# Reading an antibody interface on a DUF6894 domain

The surface covered by the binder ran from a strand and its adjoining loop across to one face of a helix, mixing hydrophobic side chains with exposed backbone. It belonged to a DUF6894 domain-containing protein from Bradyrhizobium, and the binder was an antibody Fv.

Target sequence: MSRFFFDLFFDRYVVLDPGGMLFEYPTSAAAAADELARHLLLMRSELRNSGSWIRVRDERRREVYRSSIDPDAAGGSTT

Starting binder: VH: QVQLVQSGAEVKKPGSSVKVSCKASGGSISNYAVGWVRQAPGQGLEWMGVIVLSFDLTDYPQRFQGRVTITADESTATAYMELRSLRSDDTAVYYCARGRDGEPFALYFAYWGQGTLVTVSS VL: DIQMTQSPSSLSASVGDRVTITCRASDMIFHFLNWYQHKPGEAPKLLIYSADILETGVPSRFSGSGSGTDFTLTINNLQPEDFATYYCQQDFSLLASFGGGTKVEIK

Folding the sequences together gives this model.
């Protein structure tokens, strides 16, 4: 079990996750990041078409994964 | 440590509006979320909304539909909450709140204003 | 909007007791759940943030647990100063809603 942190990148800002969550494996943390990004997209309408994303960090502050909040809408108005 | 200093108590008539100020004395508000929370007598804490000035972002619960406006002035490190069309059930203590220094954009609040009693009576 | 259901609404306890307060979210909020203590005439006080991180200066008899939708605040060895109302608050959304509160009263 180790702790992974889910930072939000939004515009020019970073919102750091202060507490993180415990996972047995890094792949479980990556799956949680994808779930978190999907929920943020649903719950935070201002993040749609924003290019916002989640950075997963381990306990040594190293980036181990990224998840786009809206992976289908990167900079476009495709309908 | 920043102190959130709010404007004084107010007595208002139904149908009027109130504007409560919140000055971040010894600190800033630009990269911090400033939240507004109220408590009516005998009731719990109620979220009223938030401003994140550096994001140019405000958000309000639907229950306050068009009645609340939260603004901020970076130069004076002061946030404002205006509640319009006051009713007697808006009688409450109104608080502003901000995250701890070094935790920008936090929505968990270590710093709270002293509260502003707004009494709405005819 | 995310609804926070807190229980019980009140409880009576004695000094030295262990008390448990629960909070349930209407939607997934991961670990984005905070706990506050509120006493009459005072501003709310942050106890726990991010579900289980104790705020600086808060006694270790307070602890938080849970993730997803179900969360618990535990007070071990209840002290006279702990008689207050406790609120959970989700901060997953900018509409950062509070639970209804739990009033902890002396028995």
């Amino acid at each position: 079990m180790s702790r992974f942190f889910f930072d939000l990148f939004f515009d020019r800002y970073v919102v750091l996750d202060p507490g993180g969550m415990l996972f047995e494996y890094p792949t479980s943390a990556a799956a949680a990041a994808d779930e978190l990004a999907r929920h943020l997209l649903l719950m935070r309408s201002e993040l749609r078409n924003s290019g916002s994303w989640i950075r997963v960090r381990d306990e040594r502050r190293r980036e181990v994964y990224r998840s786009s909040i809206d992976p289908d809408a990167a900079g476009g108005s495709t309908t | 440590q920043v102190q959130l200093v709010q404007s004084g108590a107010e007595v208002k008539k139904p149908g009027s509006s109130v504007k409560v100020s919140c000055k971040a004395s010894g600190g800033s508000i630009s990269n911090y979320a400033v939240g507004w929370v109220r408590q009516a007598p005998g009731q719990g804490l109620e979220w009223m909304g938030v401003i994140v000035l550096s994001f140019d972002l405000t958000d309000y619960p639907q229950r306050f539909q068009g009645r609340v406006t939260i603004t901020a002035d970076e130069s004076t490190a002061t946030a404002y909450m205006e509640l319009r069309s006051l009713r007697s059930d808006d009688t409450a203590v109104y608080y502003c709140a901000r995250g701890r220094d070094g935790e920008p954009f936090a929505l968990y609040f270590a710093y709270w204003g002293q509260g502003t009693l707004v009494t709405v009576s005819s | 909007d995310i609804q926070m259901t807190q229980s019980p609404s009140s409880l009576s306890a004695s000094v030295g007791d262990r008390v448990t307060i629960t909070c349930r979210a209407s939607d997934m909020i991961f670990h984005f759940l905070n706990w506050y203590q509120h006493k009459p005439g005072e501003a709310p006080k942050l106890l726990i943030y991010s579900a289980d991180i104790l705020e600086t200066g808060v006694p270790s008899r307070f602890s938080g647990s849970g993730s997803g939708t179900d969360f618990t605040l535990t007070i071990n060895n209840l002290q006279p100063e702990d008689f207050a109302t406790y609120y959970c608050q989700q901060d997953f959304s900018l509409l950062a809603s509070f639970g209804g509160g739990t009033k902890v009263e002396i028995k």

Nothing here was made or assayed, so every structure and binding outcome is a prediction. Numbering runs sequentially along each chain rather than following an antibody scheme. Binder residues are labelled heavy or light; all others belong to the target.

Initially, the heavy chain lay along the target's strand at Phe10, Tyr13 and Val15 and reached Pro18. The light chain covered the Asp17 to Met21 stretch and the helix from Glu35 to Met43, touched Arg44 just beyond, and formed a salt bridge with Arg3. Each step tested one substitution against the incumbent, the best design up to that point.

## Step 1. Light p.Leu94Thr

The binder bearing light p.Leu94Thr underperformed the incumbent in predicted binding. Light Leu94, in CDR-L3, had rested against target Arg44, whose side chain offers a long nonpolar stem. The shorter, more polar threonine may have covered that stem poorly, but the variant could not be placed reliably on the target. Leucine stayed.

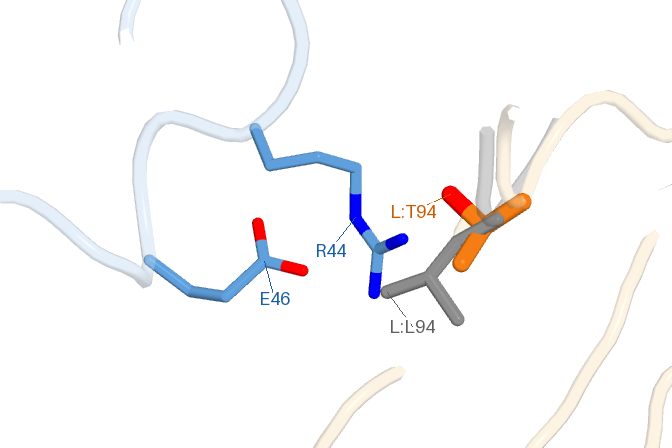
Light p.Leu94Thr near target Arg44 and Glu46, with the old side chain gray, the new one orange and target residues blue. Only one of the repeated predictions is pictured each time, with dashes for its possible hydrogen bonds; a bond that most other predictions lack is treated as absent in the text.

## Step 2. Light p.Ser93Phe

After light p.Ser93Phe, the binder was predicted to hold the target more tightly than the incumbent did. The CDR-L3 serine had only grazed target Arg44. Phenylalanine lay against Leu8, Leu40 and Arg44 and added a backbone hydrogen bond to Arg44, suggesting that it filled a vacant hydrophobic patch.

Elsewhere, light Ser50 gained contact with Gly19, while heavy Ser54 lost its hydrogen bond to Tyr13, heavy Phe55 left Phe10 and light Phe30 left Met21. The substitution was carried forward.

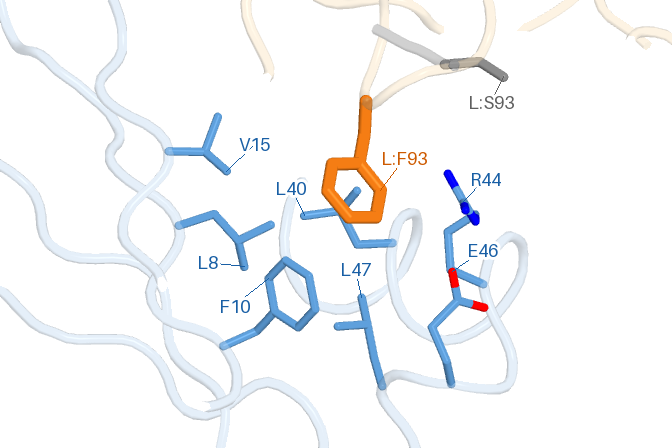
Light p.Ser93Phe among target Leu8, Leu40 and Arg44, with the old binder laid onto the new pose.

## Step 3. Heavy p.Pro104Ser

I'd call heavy p.Pro104Ser a predicted winner for binding. The CDR-H3 proline had made no lasting target contact, whereas serine touched Leu16 and hydrogen-bonded to its backbone. Light Leu95 also reached Arg44. Removing proline's rigid ring may have let the loop settle against the target. This design became the incumbent.

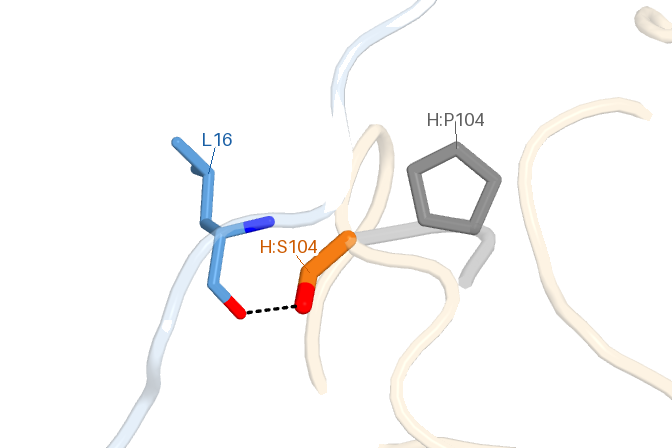
Heavy p.Pro104Ser beside target Leu16, with the old binder laid onto the new pose.

## Step 4. Light p.Phe93Leu

The computed affinity conferred by light p.Phe93Leu trailed that of the incumbent, in which light Phe93 now spanned target Leu8, Val15, Leu40, Arg44 and Leu47. Leucine retained only Leu40 and Arg44, including the backbone hydrogen bond, and light Leu95 lost Arg44. Hydrophobicity alone seemed insufficient without the ring's reach, and phenylalanine remained.

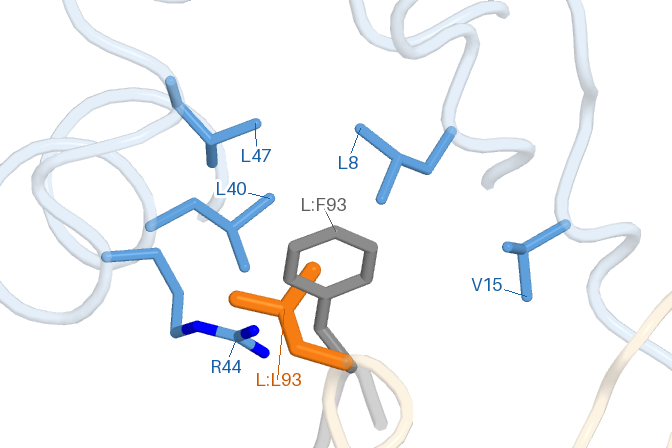
Light p.Phe93Leu with target Leu8, Val15, Leu40, Arg44 and Leu47.

## Step 5. Light p.Ser50Lys

When light p.Ser50Lys was introduced, the modelled complex was much weaker. Light Ser50, in CDR-L2, had sat against target Gly19 and hydrogen-bonded to its backbone. The lysine variant yielded no dependable binding geometry. Glycine permits a very close approach, so a long, charged side chain plausibly had no room here. The substitution was discarded.

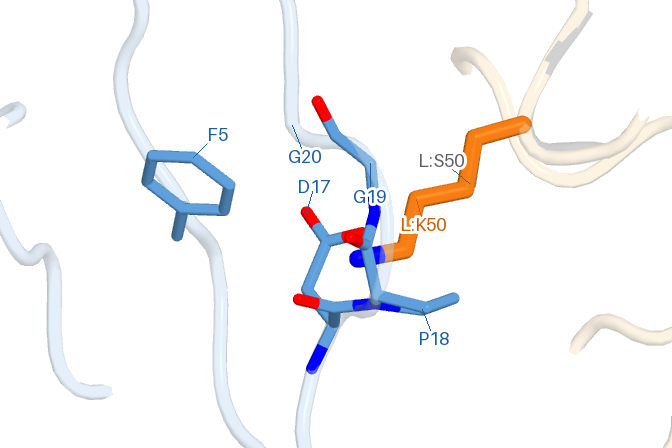
Light p.Ser50Lys near target Asp17, Pro18, Gly19 and Gly20, with the variant laid onto the earlier design's pose.

## Step 6. Light p.Phe93Tyr

The binder bearing light p.Phe93Tyr performed about like the incumbent in the predictions. Tyrosine kept target Leu8 and Leu40 but gave up Val15, Leu47 and Arg44, including the hydrogen bond, while light Leu94 picked up Val15. Taken with the leucine result, this suggested that an aromatic ring reaching Leu8 mattered more than the hydrogen bond. The incumbent stood.

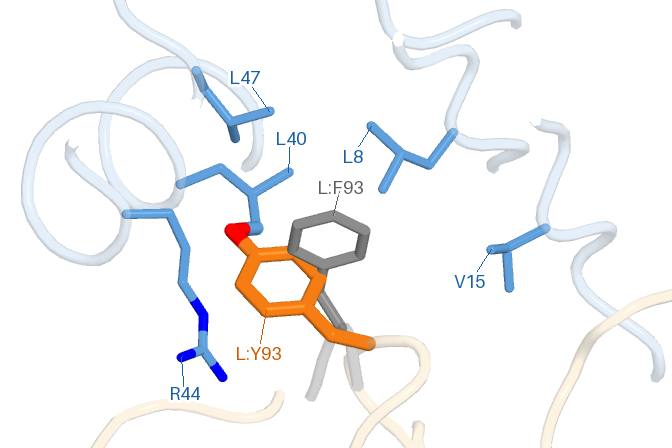
Light p.Phe93Tyr with target Leu8, Val15, Leu40, Arg44 and Leu47.

## Step 7. Heavy p.Ser104Gly

After heavy p.Ser104Gly, the binder was expected to hold the target about as tightly as the incumbent did. Glycine lost serine's hydrogen bond and merely brushed target Leu16. Light Asp27 gained Met43 and light Leu94 gained Val15, while light Leu95 lost Arg44.

Serine's advantage over proline therefore probably owed more to a small, flexible residue than to its hydroxyl, although the new contacts may have compensated. Serine was retained.

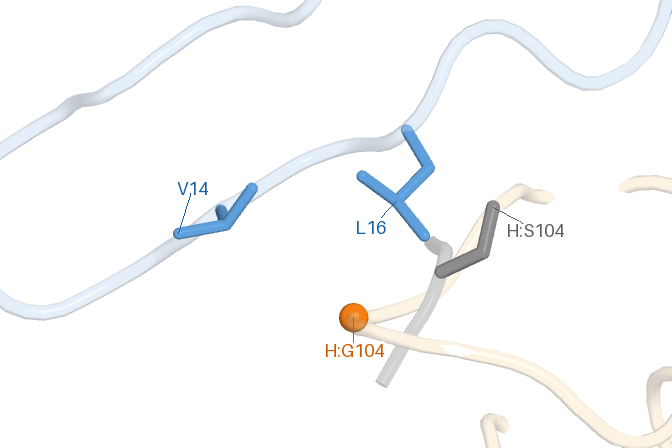
Heavy p.Ser104Gly beside target Val14 and Leu16.

## Step 8. Heavy p.Phe55Tyr

I'd call heavy p.Phe55Tyr neutral for predicted binding. Heavy Phe55, in CDR-H2, had leaned on target Tyr13. Tyrosine did likewise and also engaged Arg12, through side-by-side contact and a backbone hydrogen bond. Heavy Leu57 gained Tyr13 and light Leu94 gained Val15, but light Phe93 lost Leu47. The added contacts brought no clear benefit, and the substitution was not adopted.

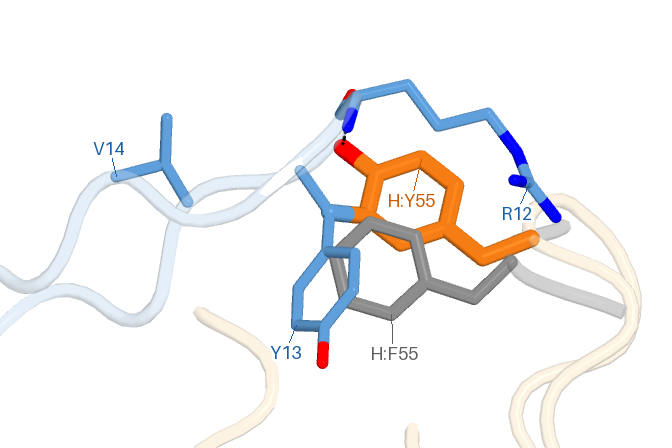
Heavy p.Phe55Tyr with target Arg12, Tyr13 and Val14.

## Step 9. Heavy p.Phe55Met

The predicted affinity conferred by heavy p.Phe55Met roughly equalled that of the incumbent. The flexible methionine preserved the contact with target Tyr13 and extended to Phe10. An aromatic ring was apparently dispensable at this position, and the incumbent was unchanged.

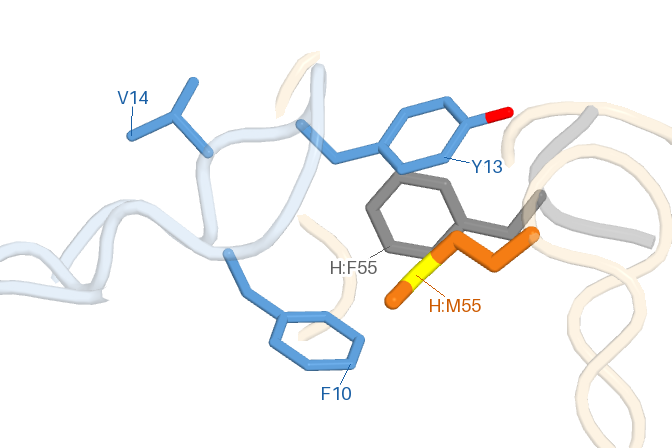
Heavy p.Phe55Met with target Phe10, Tyr13 and Val14.

## Step 10. Heavy p.Phe55Gln

When heavy p.Phe55Gln was introduced, the computed complex was essentially no different in strength. Glutamine still lay against target Tyr13; light Asp27 gained a hydrogen bond to His39, and light Leu95 lost Arg44. Since even a polar amide served, the position probably needed little more than a side chain able to reach Tyr13. Phenylalanine stayed.

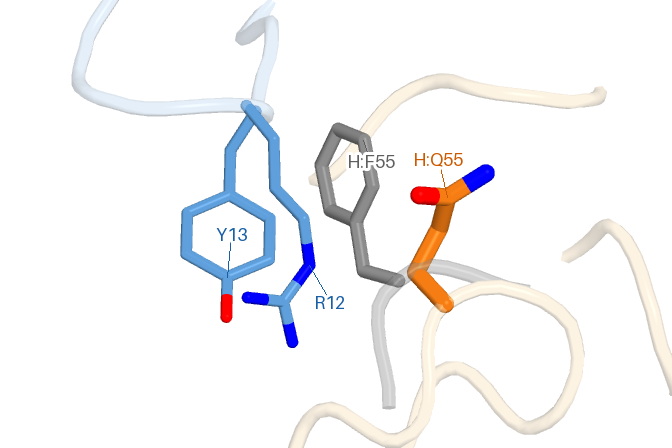
Heavy p.Phe55Gln near target Arg12 and Tyr13, with the old binder laid onto the new pose.

## Step 11. Light p.Phe30Lys

The binder bearing light p.Phe30Lys was predicted to underperform the incumbent by a wide margin. Light Phe30, in CDR-L1, had covered Glu35, Leu36 and His39 on the target helix. With lysine, no trustworthy complex emerged. Although Glu35 offered an opposite charge, a slender charged chain was presumably a poor replacement for a broad ring. It was not kept.

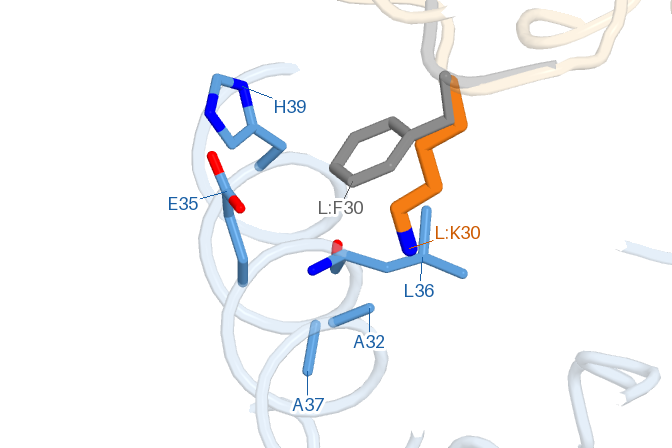
Light p.Phe30Lys near target Glu35, Leu36 and His39, with the variant laid onto the earlier design's pose.

## Step 12. Light p.Phe30Ile

After light p.Phe30Ile, the modelled binder held the target far more loosely than the incumbent did. Isoleucine touched Leu36 but no longer Glu35 or His39, and light Leu95 lost Arg44. Because a nonpolar replacement also fared badly, the ring's size and flat shape seemed to be what this helix surface required. Light Phe30 remained.

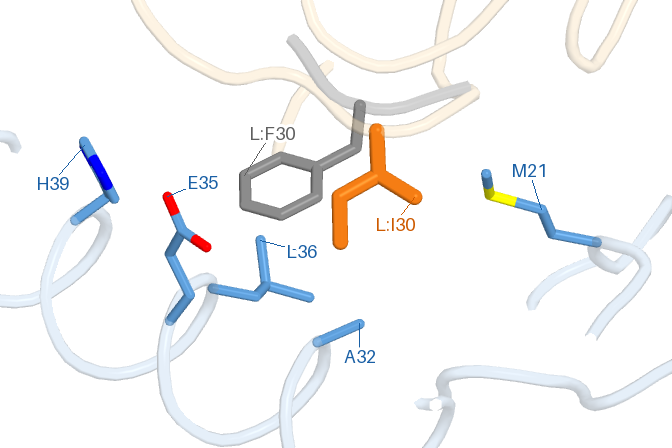
Light p.Phe30Ile with target Glu35, Leu36 and His39.

## Step 13. Heavy p.Ser104Met

I'd call heavy p.Ser104Met a predicted loser for binding. Serine's contact and hydrogen bond with target Leu16 disappeared, and methionine found no stable partner. Glycine had been tolerated without that bond, so bulk was the likelier problem. The incumbent kept serine.

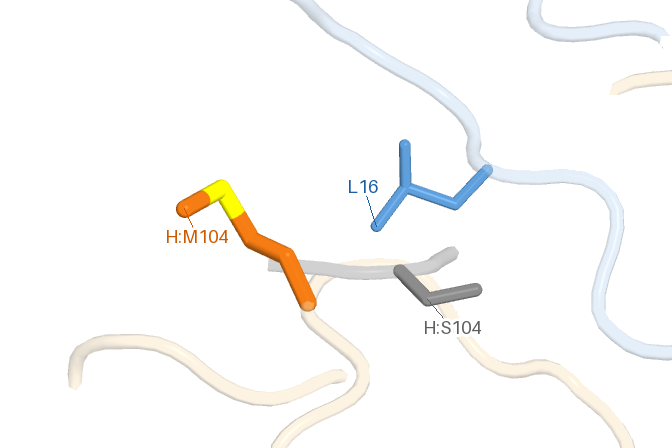
Heavy p.Ser104Met beside target Leu16.

## Step 14. Heavy p.Phe105Leu

The expected affinity conferred by heavy p.Phe105Leu exceeded that of the incumbent. There, this CDR-H3 phenylalanine had contacted only target Val15. Leucine touched both Tyr13 and Val15, and its backbone hydrogen-bonded to that of Val14. Heavy Phe55 gained a backbone hydrogen bond to Arg12, and heavy Leu57 reached Tyr13.

The smaller side chain probably let the loop approach the strand more closely. Similar CDR-H2 gains had brought no advantage in step 8, which pointed to the local fit as the cause. The substitution was carried forward.

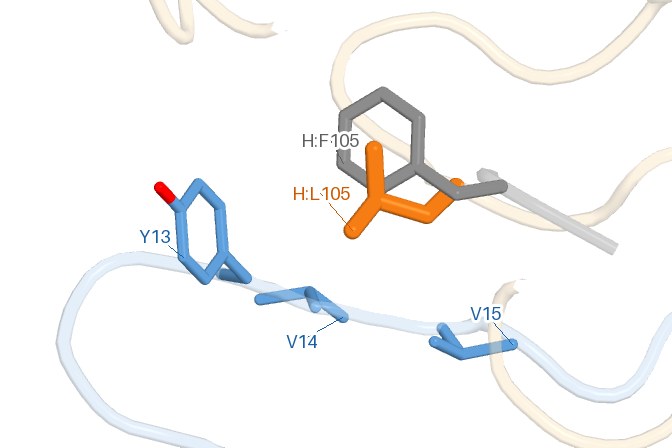
Heavy p.Phe105Leu along target Tyr13, Val14 and Val15.

## Step 15. Light p.Phe92Trp

When light p.Phe92Trp was introduced, the predicted complex was weaker. Light Phe92, in CDR-L3, had nestled among target Leu36, His39, Leu40 and Met43. Tryptophan kept the leucines but lost His39 and Met43, suggesting that its larger ring could not seat in the same way. Phenylalanine was retained.

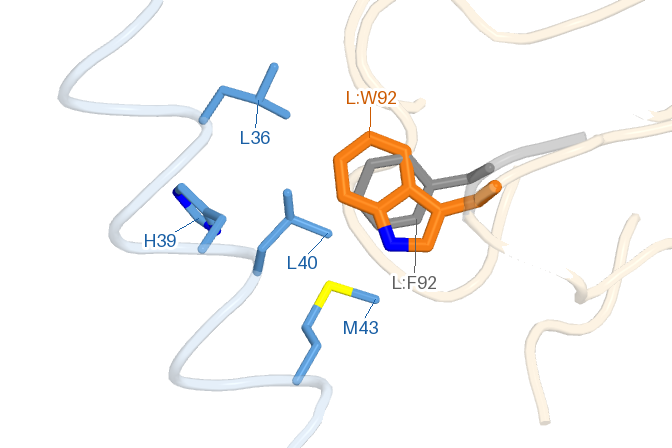
Light p.Phe92Trp with target Leu36, His39, Leu40 and Met43.

## The resulting design and what the target favored

The best design combined light p.Ser93Phe, heavy p.Pro104Ser and heavy p.Phe105Leu. It was predicted to bind far better than the starting antibody, with a confidently modelled interface.

Final binder: VH: QVQLVQSGAEVKKPGSSVKVSCKASGGSISNYAVGWVRQAPGQGLEWMGVIVLSFDLTDYPQRFQGRVTITADESTATAYMELRSLRSDDTAVYYCARGRDGESLALYFAYWGQGTLVTVSS VL: DIQMTQSPSSLSASVGDRVTITCRASDMIFHFLNWYQHKPGEAPKLLIYSADILETGVPSRFSGSGSGTDFTLTINNLQPEDFATYYCQQDFFLLASFGGGTKVEIK

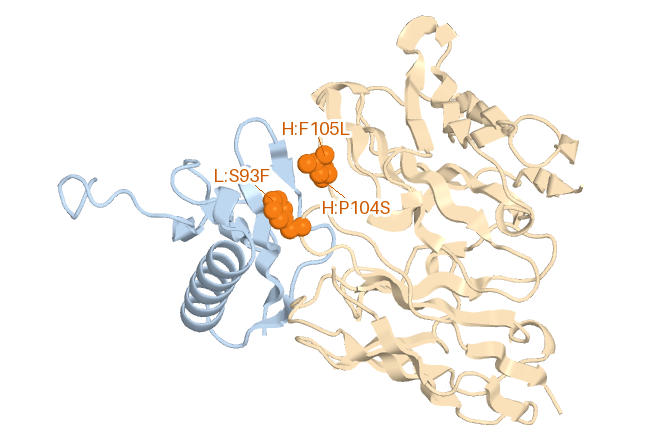
The whole final complex, with the target pale blue, the binder pale orange and side chains that differ from the start as orange spheres.

On the helix side, the predictions favored aromatic rings: light Phe30 over target Glu35, Leu36 and His39; light Phe92 between Leu36 and Met43; and phenylalanine or tyrosine at light 93, reaching Leu8 and Leu40. They disfavored lysine or isoleucine at light 30, tryptophan at light 92, serine or leucine at light 93, and threonine in place of light Leu94.

Along the strand and loop, they favored compact residues that could approach the target backbone: serine or glycine at heavy 104 rather than proline or methionine, leucine at heavy 105 rather than phenylalanine, and serine at light 50 rather than lysine. Heavy 55 accepted every replacement tried. The hydrogen bond from light His31 to Asp17 and the salt bridge from light Asp52 to Arg3 were present in both the starting and final designs, but their importance was untested.